Designing a nanobody against a fungal 3'(2'),5'-bisphosphate nucleotidase

Target sequence: MGCPNLPVDAKNQNGEKGCLFITVKGQGAFQRNFSSSIETPISMSDIQSLADASFCESVESGHSNQSDSAKIAQLLGITKAPVRMDSQCKYCSISRGDAEVYLRLPVSASYEEKIWDHASGSLLVAEAGGIVSDVHGKPLDFSKGRTLATNSGVVATHAEIHGKVIEAVQKVLFPEGKL

Starting nanobody: QVQLVESGGGLVQAGGSLRLSCAVSGRTSRNHHMGWFRQAPGKEREFVAGIFTKNDYTYVADSAKGRFTISRDNAKNSVYLQMDSLKPEDTALYYCAANADNRGGSIDTESSVDYWGQGTQVTVSS

Predicted structure:
């Protein structure tokens, strides 16, 4: 996965940009800067509590005061500023520990996520020690043709917080329903 | 507070070997990278080798491949650089380097490094 606008060092947002993220199932997750021949291992951060977590958001996501994502963050007690980037880089950012929660909530009942937007990113997160599921906690099923036809939304998190994040997502999206 | 103290530098003839040590104190987690940079006179500091302490995966610069090996001893809280087949161009001040726990990314660039040792001199004579 190529991220031409992602900083090579997350703590230096004005520094060098351009990263490749590399994974093969069972072999781990790696970063290679465009200017380098060195592949370096990456891992999700070992957070101790949800209060230390941050969301990964798109650059364009700041237009609503009352979004479902904001309600979910409030339920989880997450107050840290989000890490902002384009949608391709969110999987990469999570996988190297820049942020701990990525939510892609369903925008309509009829929209189906495209497999090419999620296949490599979901593998990268899994190889970095994370979990990727839909909003119901179901694994993403890439076997249904061009779309994730049996999945609703995408949730990618550190493995240790995934259950709590899914619970909060369910409470906000399905407040009258049973899980 | 993280502190890094290098040792093992010195004078060695071309073709020889040297082992650098970096004693580490103040760490409480293994979710970080450690490694070595070097700076030759009149040049920028450059990455040499690194290790991810979570799983001991090692990575090396092209100039060091096949000649230098990075390793770690958790019991002694130490990181080592075994340098074999040394060349005069390996003459430099060698720095131990580390990043913070859970920083995100590695230490393959100088800007990614949070903690530096004071350096140990390696001189390779012809």
């Amino acid at each position: 996965m190529g991220c031409p606008n992602l900083p090579v060092d997350a703590k230096n947002q004005n520094g060098e940009k351009g990263c490749l993220f590399i994974t093969v199932k069972g072999q781990g997750a790696f970063q290679r800067n465009f200017s380098s021949s060195i592949e370096t291992p990456i891992s999700m951060s070992d957070i101790q509590s949800l209060a230390d977590a941050s969301f990964c958001e798109s650059v364009e996501s700041g237009h609503s005061n009352q979004s479902d994502s904001a309600k979910i963050a409030q339920l989880l007690g997450i107050t840290k500023a989000p890490v902002r980037m384009d949608s391709q880089c969110k999987y990469c950012s999570i996988s190297r520990g820049d942020a701990e929660v990525y939510l892609r909530l369903p925008v309509s009942a009829s929209y189906e996520e495209k497999i090419w937007d999620h296949a490599s990113g979901s593998l990268l997160v899994a190889e970095a020690g994370g979990i990727v599921s839909d909003v119901h906690g179901k694994p993403l099923d890439f076997s249904k043709g061009r779309t994730l036809a049996t999945n609703s939304g995408v949730v990618a998190t550190h493995a240790e917080i995934h259950g709590k994040v899914i619970e909060a997502v369910q409470k906000v999206l399905f407040p009258e329903g049973k899980l | 507070q993280v502190q890094l103290v290098e040792s093992g530098g010195g004078l060695v003839q071309a073709g020889g070997s040297l082992r650098l040590s970096c004693a580490v104190s103040g760490r409480t987690s293994r979710n970080h990278h450690m490694g070595w940079f070097r700076q030759a006179p009149g040049k920028e500091r450059e990455f040499v080798a690194g290790i991810f302490t979570k799983n001991d995966y090692t990575y090396v610069a092209d100039s060091a491949k096949g000649r230098f090996t990075i390793s770690r001893d958790n019991a002694k809280n130490s990181v080592y650089l075994q340098m074999d087949s040394l060349k005069p161009e390996d003459t430099a001040l060698y720095y131990c380097a580390a990043n913070a726990d859970n920083r995100g990314g590695s230490i393959d660039t100088e800007s990614s490094v949070d903690y530096w040792g004071q350096g140990t001199q390696v001189t390779v004579s012809s």

The site on the nucleotidase is mostly loop. In the starting design, the nanobody's CDR1 and CDR2 lie along the target's stretch from I38 to D46, while CDR3 also reaches the target's D9 and K11. Residues are numbered sequentially along each chain, not by an antibody scheme.

All structures and binding effects here come from prediction, not from laboratory measurement. Each round makes one mutation in the template, the best design so far, and is compared with it.

1. Q: What does S112G, in CDR3, do to the starting design? A: It gives a predicted gain and enters the template. The serine only grazes the target's D9, whereas the glycine hydrogen-bonds to it through the backbone. Glycine's flexibility may let the loop settle closer. Elsewhere, the binder's N102 gains hydrogen bonds to the backbone of target S43 and M44, while the binder's N31 loses its bond to M44 and K54 its salt bridge to target D46.

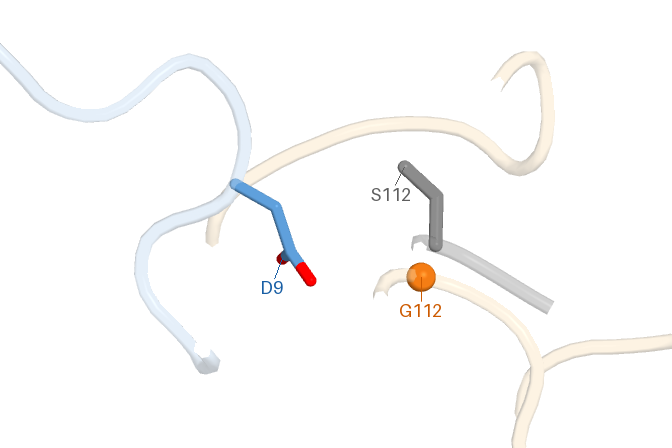
S112G beside target D9, with the old side chain in gray, the new residue in orange and the target in blue. In every panel, a dashed line is a polar contact in that particular model; the description keeps to bonds found in a majority of the models.

2. Q: How does H33L, in CDR1, fare? A: It comes out far behind in the prediction and is dropped. Histidine rests against the target's P41, which leucine hardly reaches, and the binder's Y59 also loses contact with target I38. A flat ring probably fits against this proline better than a branched chain does.

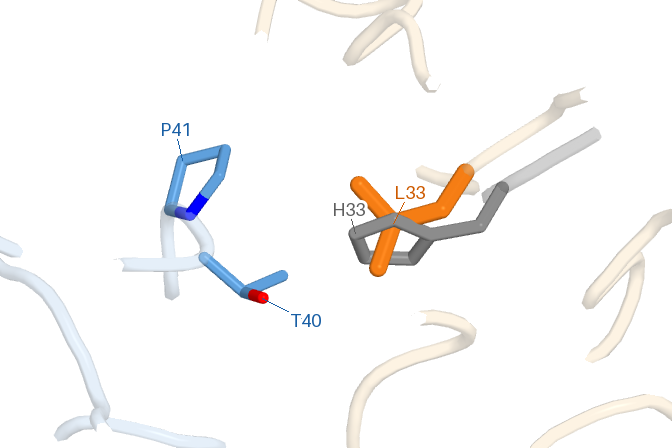
H33L with target T40 and P41.

3. Q: What happens with S111R, in CDR3? A: The calculation disfavors it, so the template stays. Serine hydrogen-bonds to the target's D9 and sits against N12. Arginine merely brushes these and target G15 and E16, forming no salt bridge despite the nearby acids. Backbone bonds from the binder's G104 and G112 are lost too, suggesting that the long side chain displaces the loop.

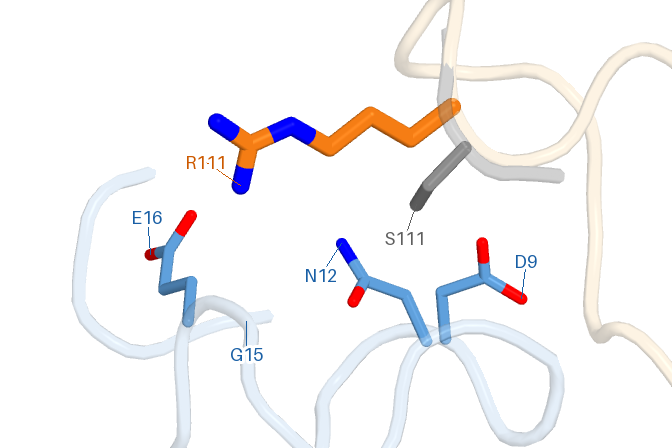
S111R with target D9, N12, G15 and E16.

4. Q: What is the effect of D114L, also in CDR3? A: It is predicted to diminish binding and is not kept. Aspartate forms a salt bridge with the target's K11, while leucine finds no lasting partner. Losing the negative charge that complements this lysine is the likely cost.

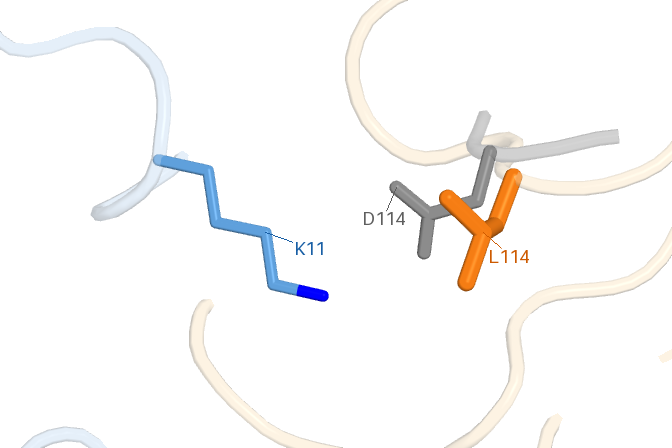
D114L with target K11.

5. Q: How does K54R, in CDR2, compare with the template? A: It scores below it and is set aside. Lysine donates a hydrogen bond to the target's S43, but arginine only leans on that residue. Both are positive, so the reach and geometry of the donor seem to matter beyond its charge.

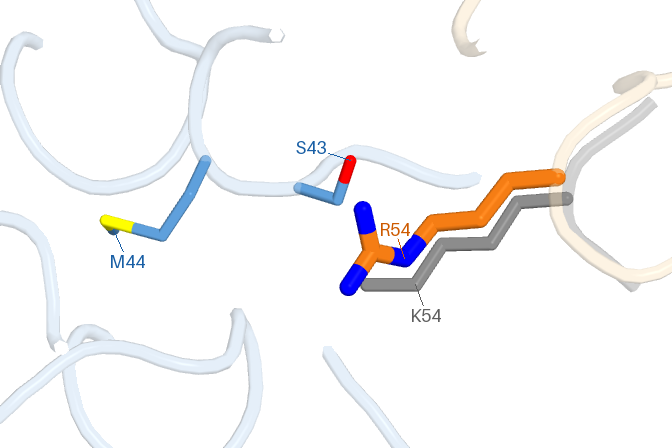
K54R with target S43 and M44.

6. Q: And K54G, at the same position? A: This is a large predicted loss, and lysine stays. Glycine has no side chain to offer the target's S43, and the nanobody can no longer be placed reliably, so there are no new contacts to interpret. Together with round 5, this suggests that lysine's hydrogen bond helps hold CDR2 in place.

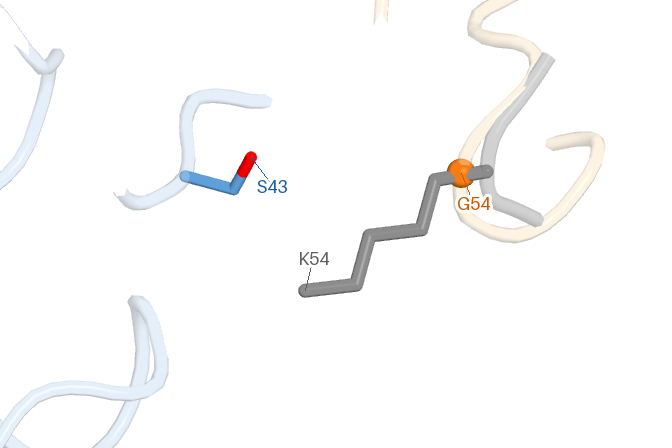
K54G with target S43.

7. Q: What does S111G do in CDR3? A: It comes out ahead in the prediction and joins S112G in the template. Serine's hydrogen bond to target D9 gives way to a backbone bond from glycine to target N12, and the neighboring G112 gains a backbone bond to target K11. Given arginine's result in round 3, this position seems to reward a close backbone approach over side-chain reach.

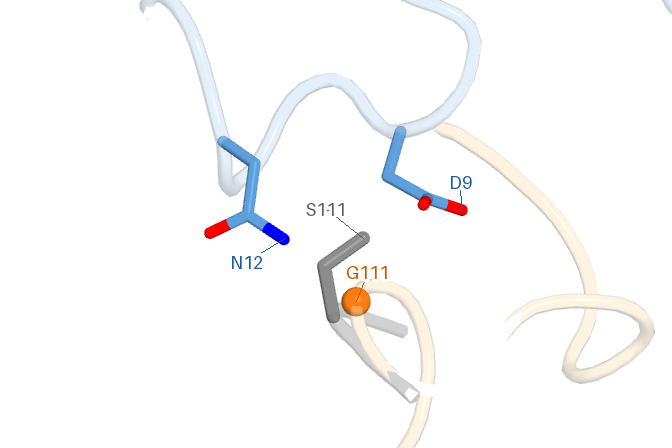
S111G with target D9 and N12.

8. Q: What follows from Y59K, in CDR2? A: It scores far below the template and is discarded. Tyrosine lies across the target's I38, T40 and P41, and with lysine the prediction finds no convincing arrangement of the complex. A thin, charged chain is presumably a poor substitute for a broad ring on this largely nonpolar patch.

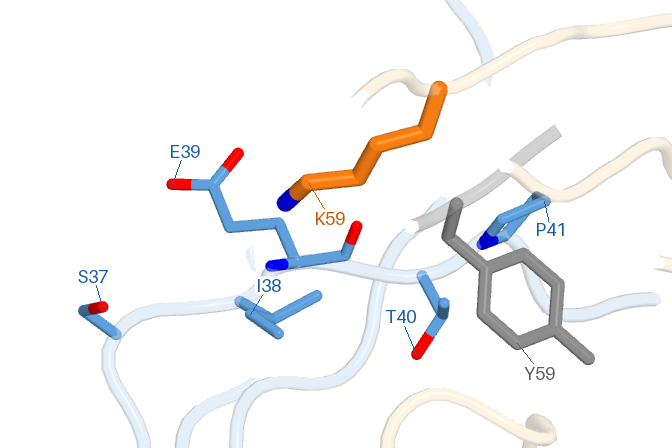
Y59K with target residues S37 through P41.

9. Q: How does N31L, in CDR1, turn out? A: The calculation strongly disfavors it, and it is not carried forward. Asparagine only skims the target's D46, and leucine makes no persistent contact. The binder also loses the bond from S29 to target D46, the packing of F52 on target S43 and the bond from G104 to target A10. A nonpolar group may suit this polar edge badly, though the slight original contact does not explain so large a loss.

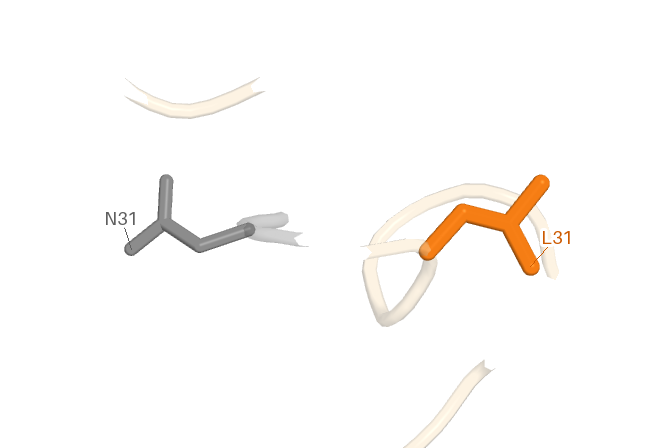
N31L, with the old binder laid onto the new pose and no target residue close enough to be drawn.

10. Q: What if G112S restores the original serine, now next to G111? A: The result is a predicted loss, so glycine remains. Glycine's backbone bonds to both D9 and K11 of the target, while serine keeps only the bond to D9. This agrees with round 1 and suggests that the loop needs glycine's freedom to reach K11.

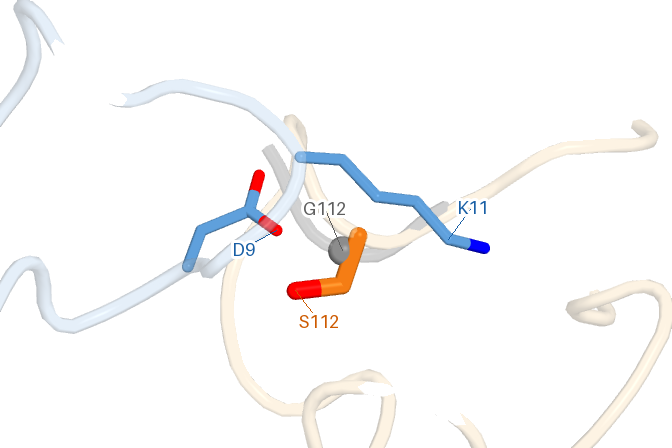
G112S with target D9 and K11.

11. Q: Where does F52I, in CDR2, leave the design? A: Far behind in the prediction, so the template is unchanged. Phenylalanine covers the target's P41 and S43, and the isoleucine variant yields no trustworthy pose. Both side chains are hydrophobic, so the ring's size and flat face are probably what count.

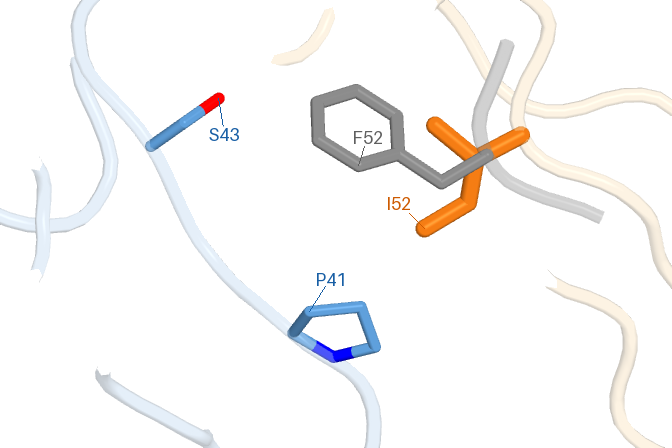
F52I with target P41 and S43.

12. Q: What comes of G104A, in CDR3? A: It is predicted to diminish binding sharply and is dropped. Glycine makes backbone-to-backbone hydrogen bonds with the target's A10 and R96. Alanine instead presses against target R96, G97 and D98, and the binder's R30 loses its salt bridge to target D46. Even a methyl group appears to be enough to shift the loop out of its backbone pairing.

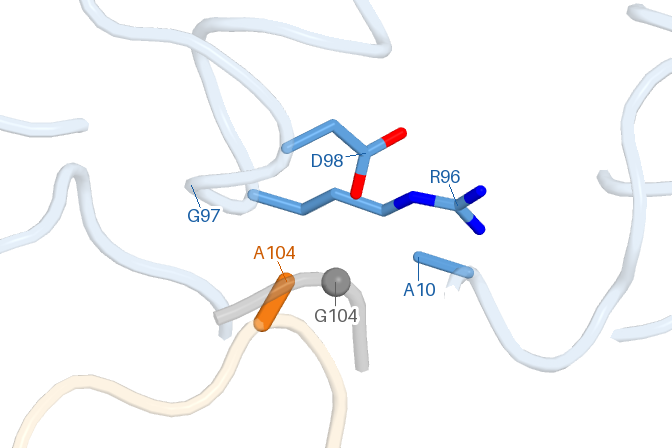
G104A with target A10, R96, G97 and D98.

13. Q: How does the neighboring R103Q perform? A: It scores below the template and is not kept. Arginine, which starts out by target D9 and K11, now forms a salt bridge with target E100 and bonds to the backbone of D98, despite the like charge of target K80 nearby. Glutamine bonds to the backbone of target G97 and touches D98, but cannot form the salt bridge. That pairing seems worth more than relief from the repulsion.

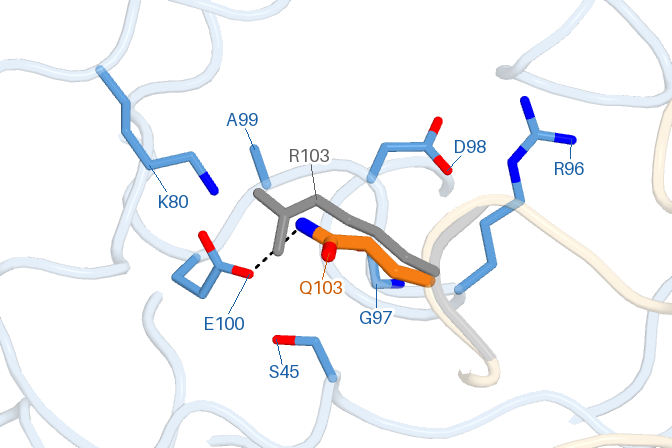
R103Q with target S45, K80 and R96 through E100.

14. Q: What does N31Q do in CDR1? A: The calculation favors it, and it enters the template. Where asparagine scarcely meets the target's D46, glutamine rests against it and hydrogen-bonds to the backbone of target M44. The extra methylene probably lets the amide recover the bond lost in round 1, which the leucine of round 9 has no polar group to make.

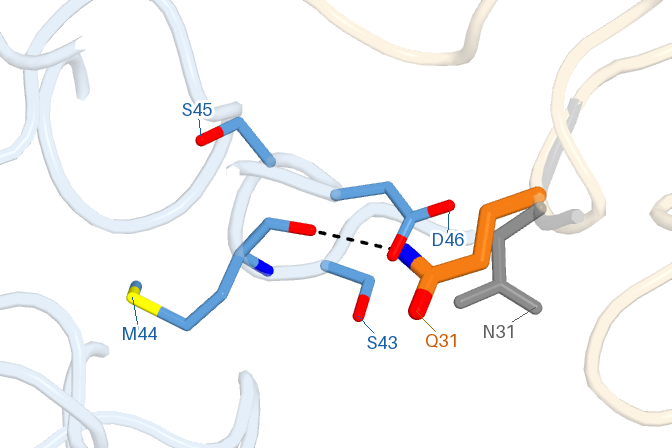
N31Q with target residues S43 through D46.

15. Q: What is the outcome of G104K, in CDR3? A: It brings a large predicted loss, and glycine stays. Lysine lies against the target's A10 and K11, giving up glycine's backbone bonds to target A10, R96 and D98. The binder's T109 also loses its hydrogen bond to target D9. Since small alanine and long lysine both fare badly, there is probably no room for a side chain here.

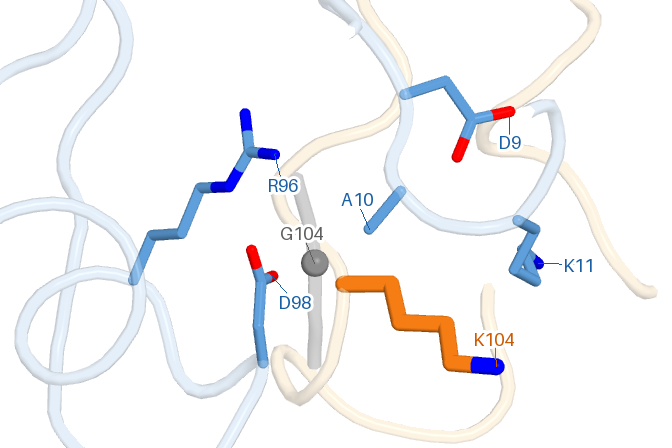
G104K with target D9, A10, K11, R96 and D98.

The best design overall is the template from round 14, carrying N31Q, S111G and S112G. It scores far above the starting nanobody, and its interface is predicted with confidence.

Final nanobody: QVQLVESGGGLVQAGGSLRLSCAVSGRTSRQHHMGWFRQAPGKEREFVAGIFTKNDYTYVADSAKGRFTISRDNAKNSVYLQMDSLKPEDTALYYCAANADNRGGSIDTEGGVDYWGQGTQVTVSS

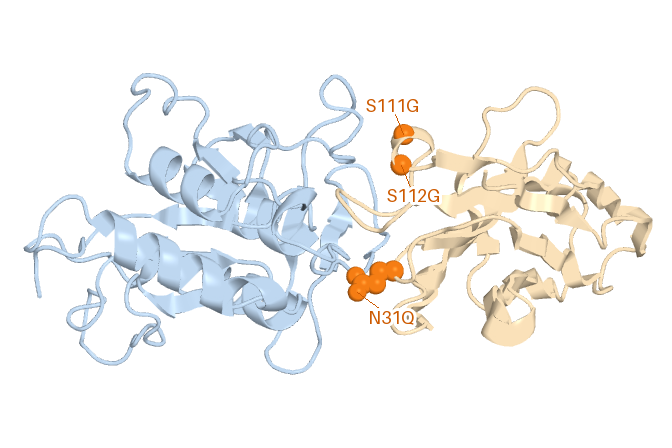
The whole final complex, with the target in pale blue, the binder in pale orange and the positions that differ from the start as orange spheres.

What does this target want from a binder? The predictions favor rings around the target's P41, supplied by the binder's H33, F52 and Y59. Y57 and the framework's F47 add to this patch, though neither is tested. Along the target's S43 to D46, the predictions favor polar side chains of the right reach, with glutamine at binder position 31 and lysine at 54. In CDR3 they favor glycine at 104, 111 and 112, where the backbone itself bonds to the target, and complementary charges, with R103 facing target E100 and D114 facing target K11.

The changes to avoid, by the same predictions, are swapping those rings for aliphatic or charged chains, putting leucine at the polar positions 31 and 114, shortening or replacing K54, removing either CDR3 salt bridge, and adding side chains at the three glycines, above all at 104.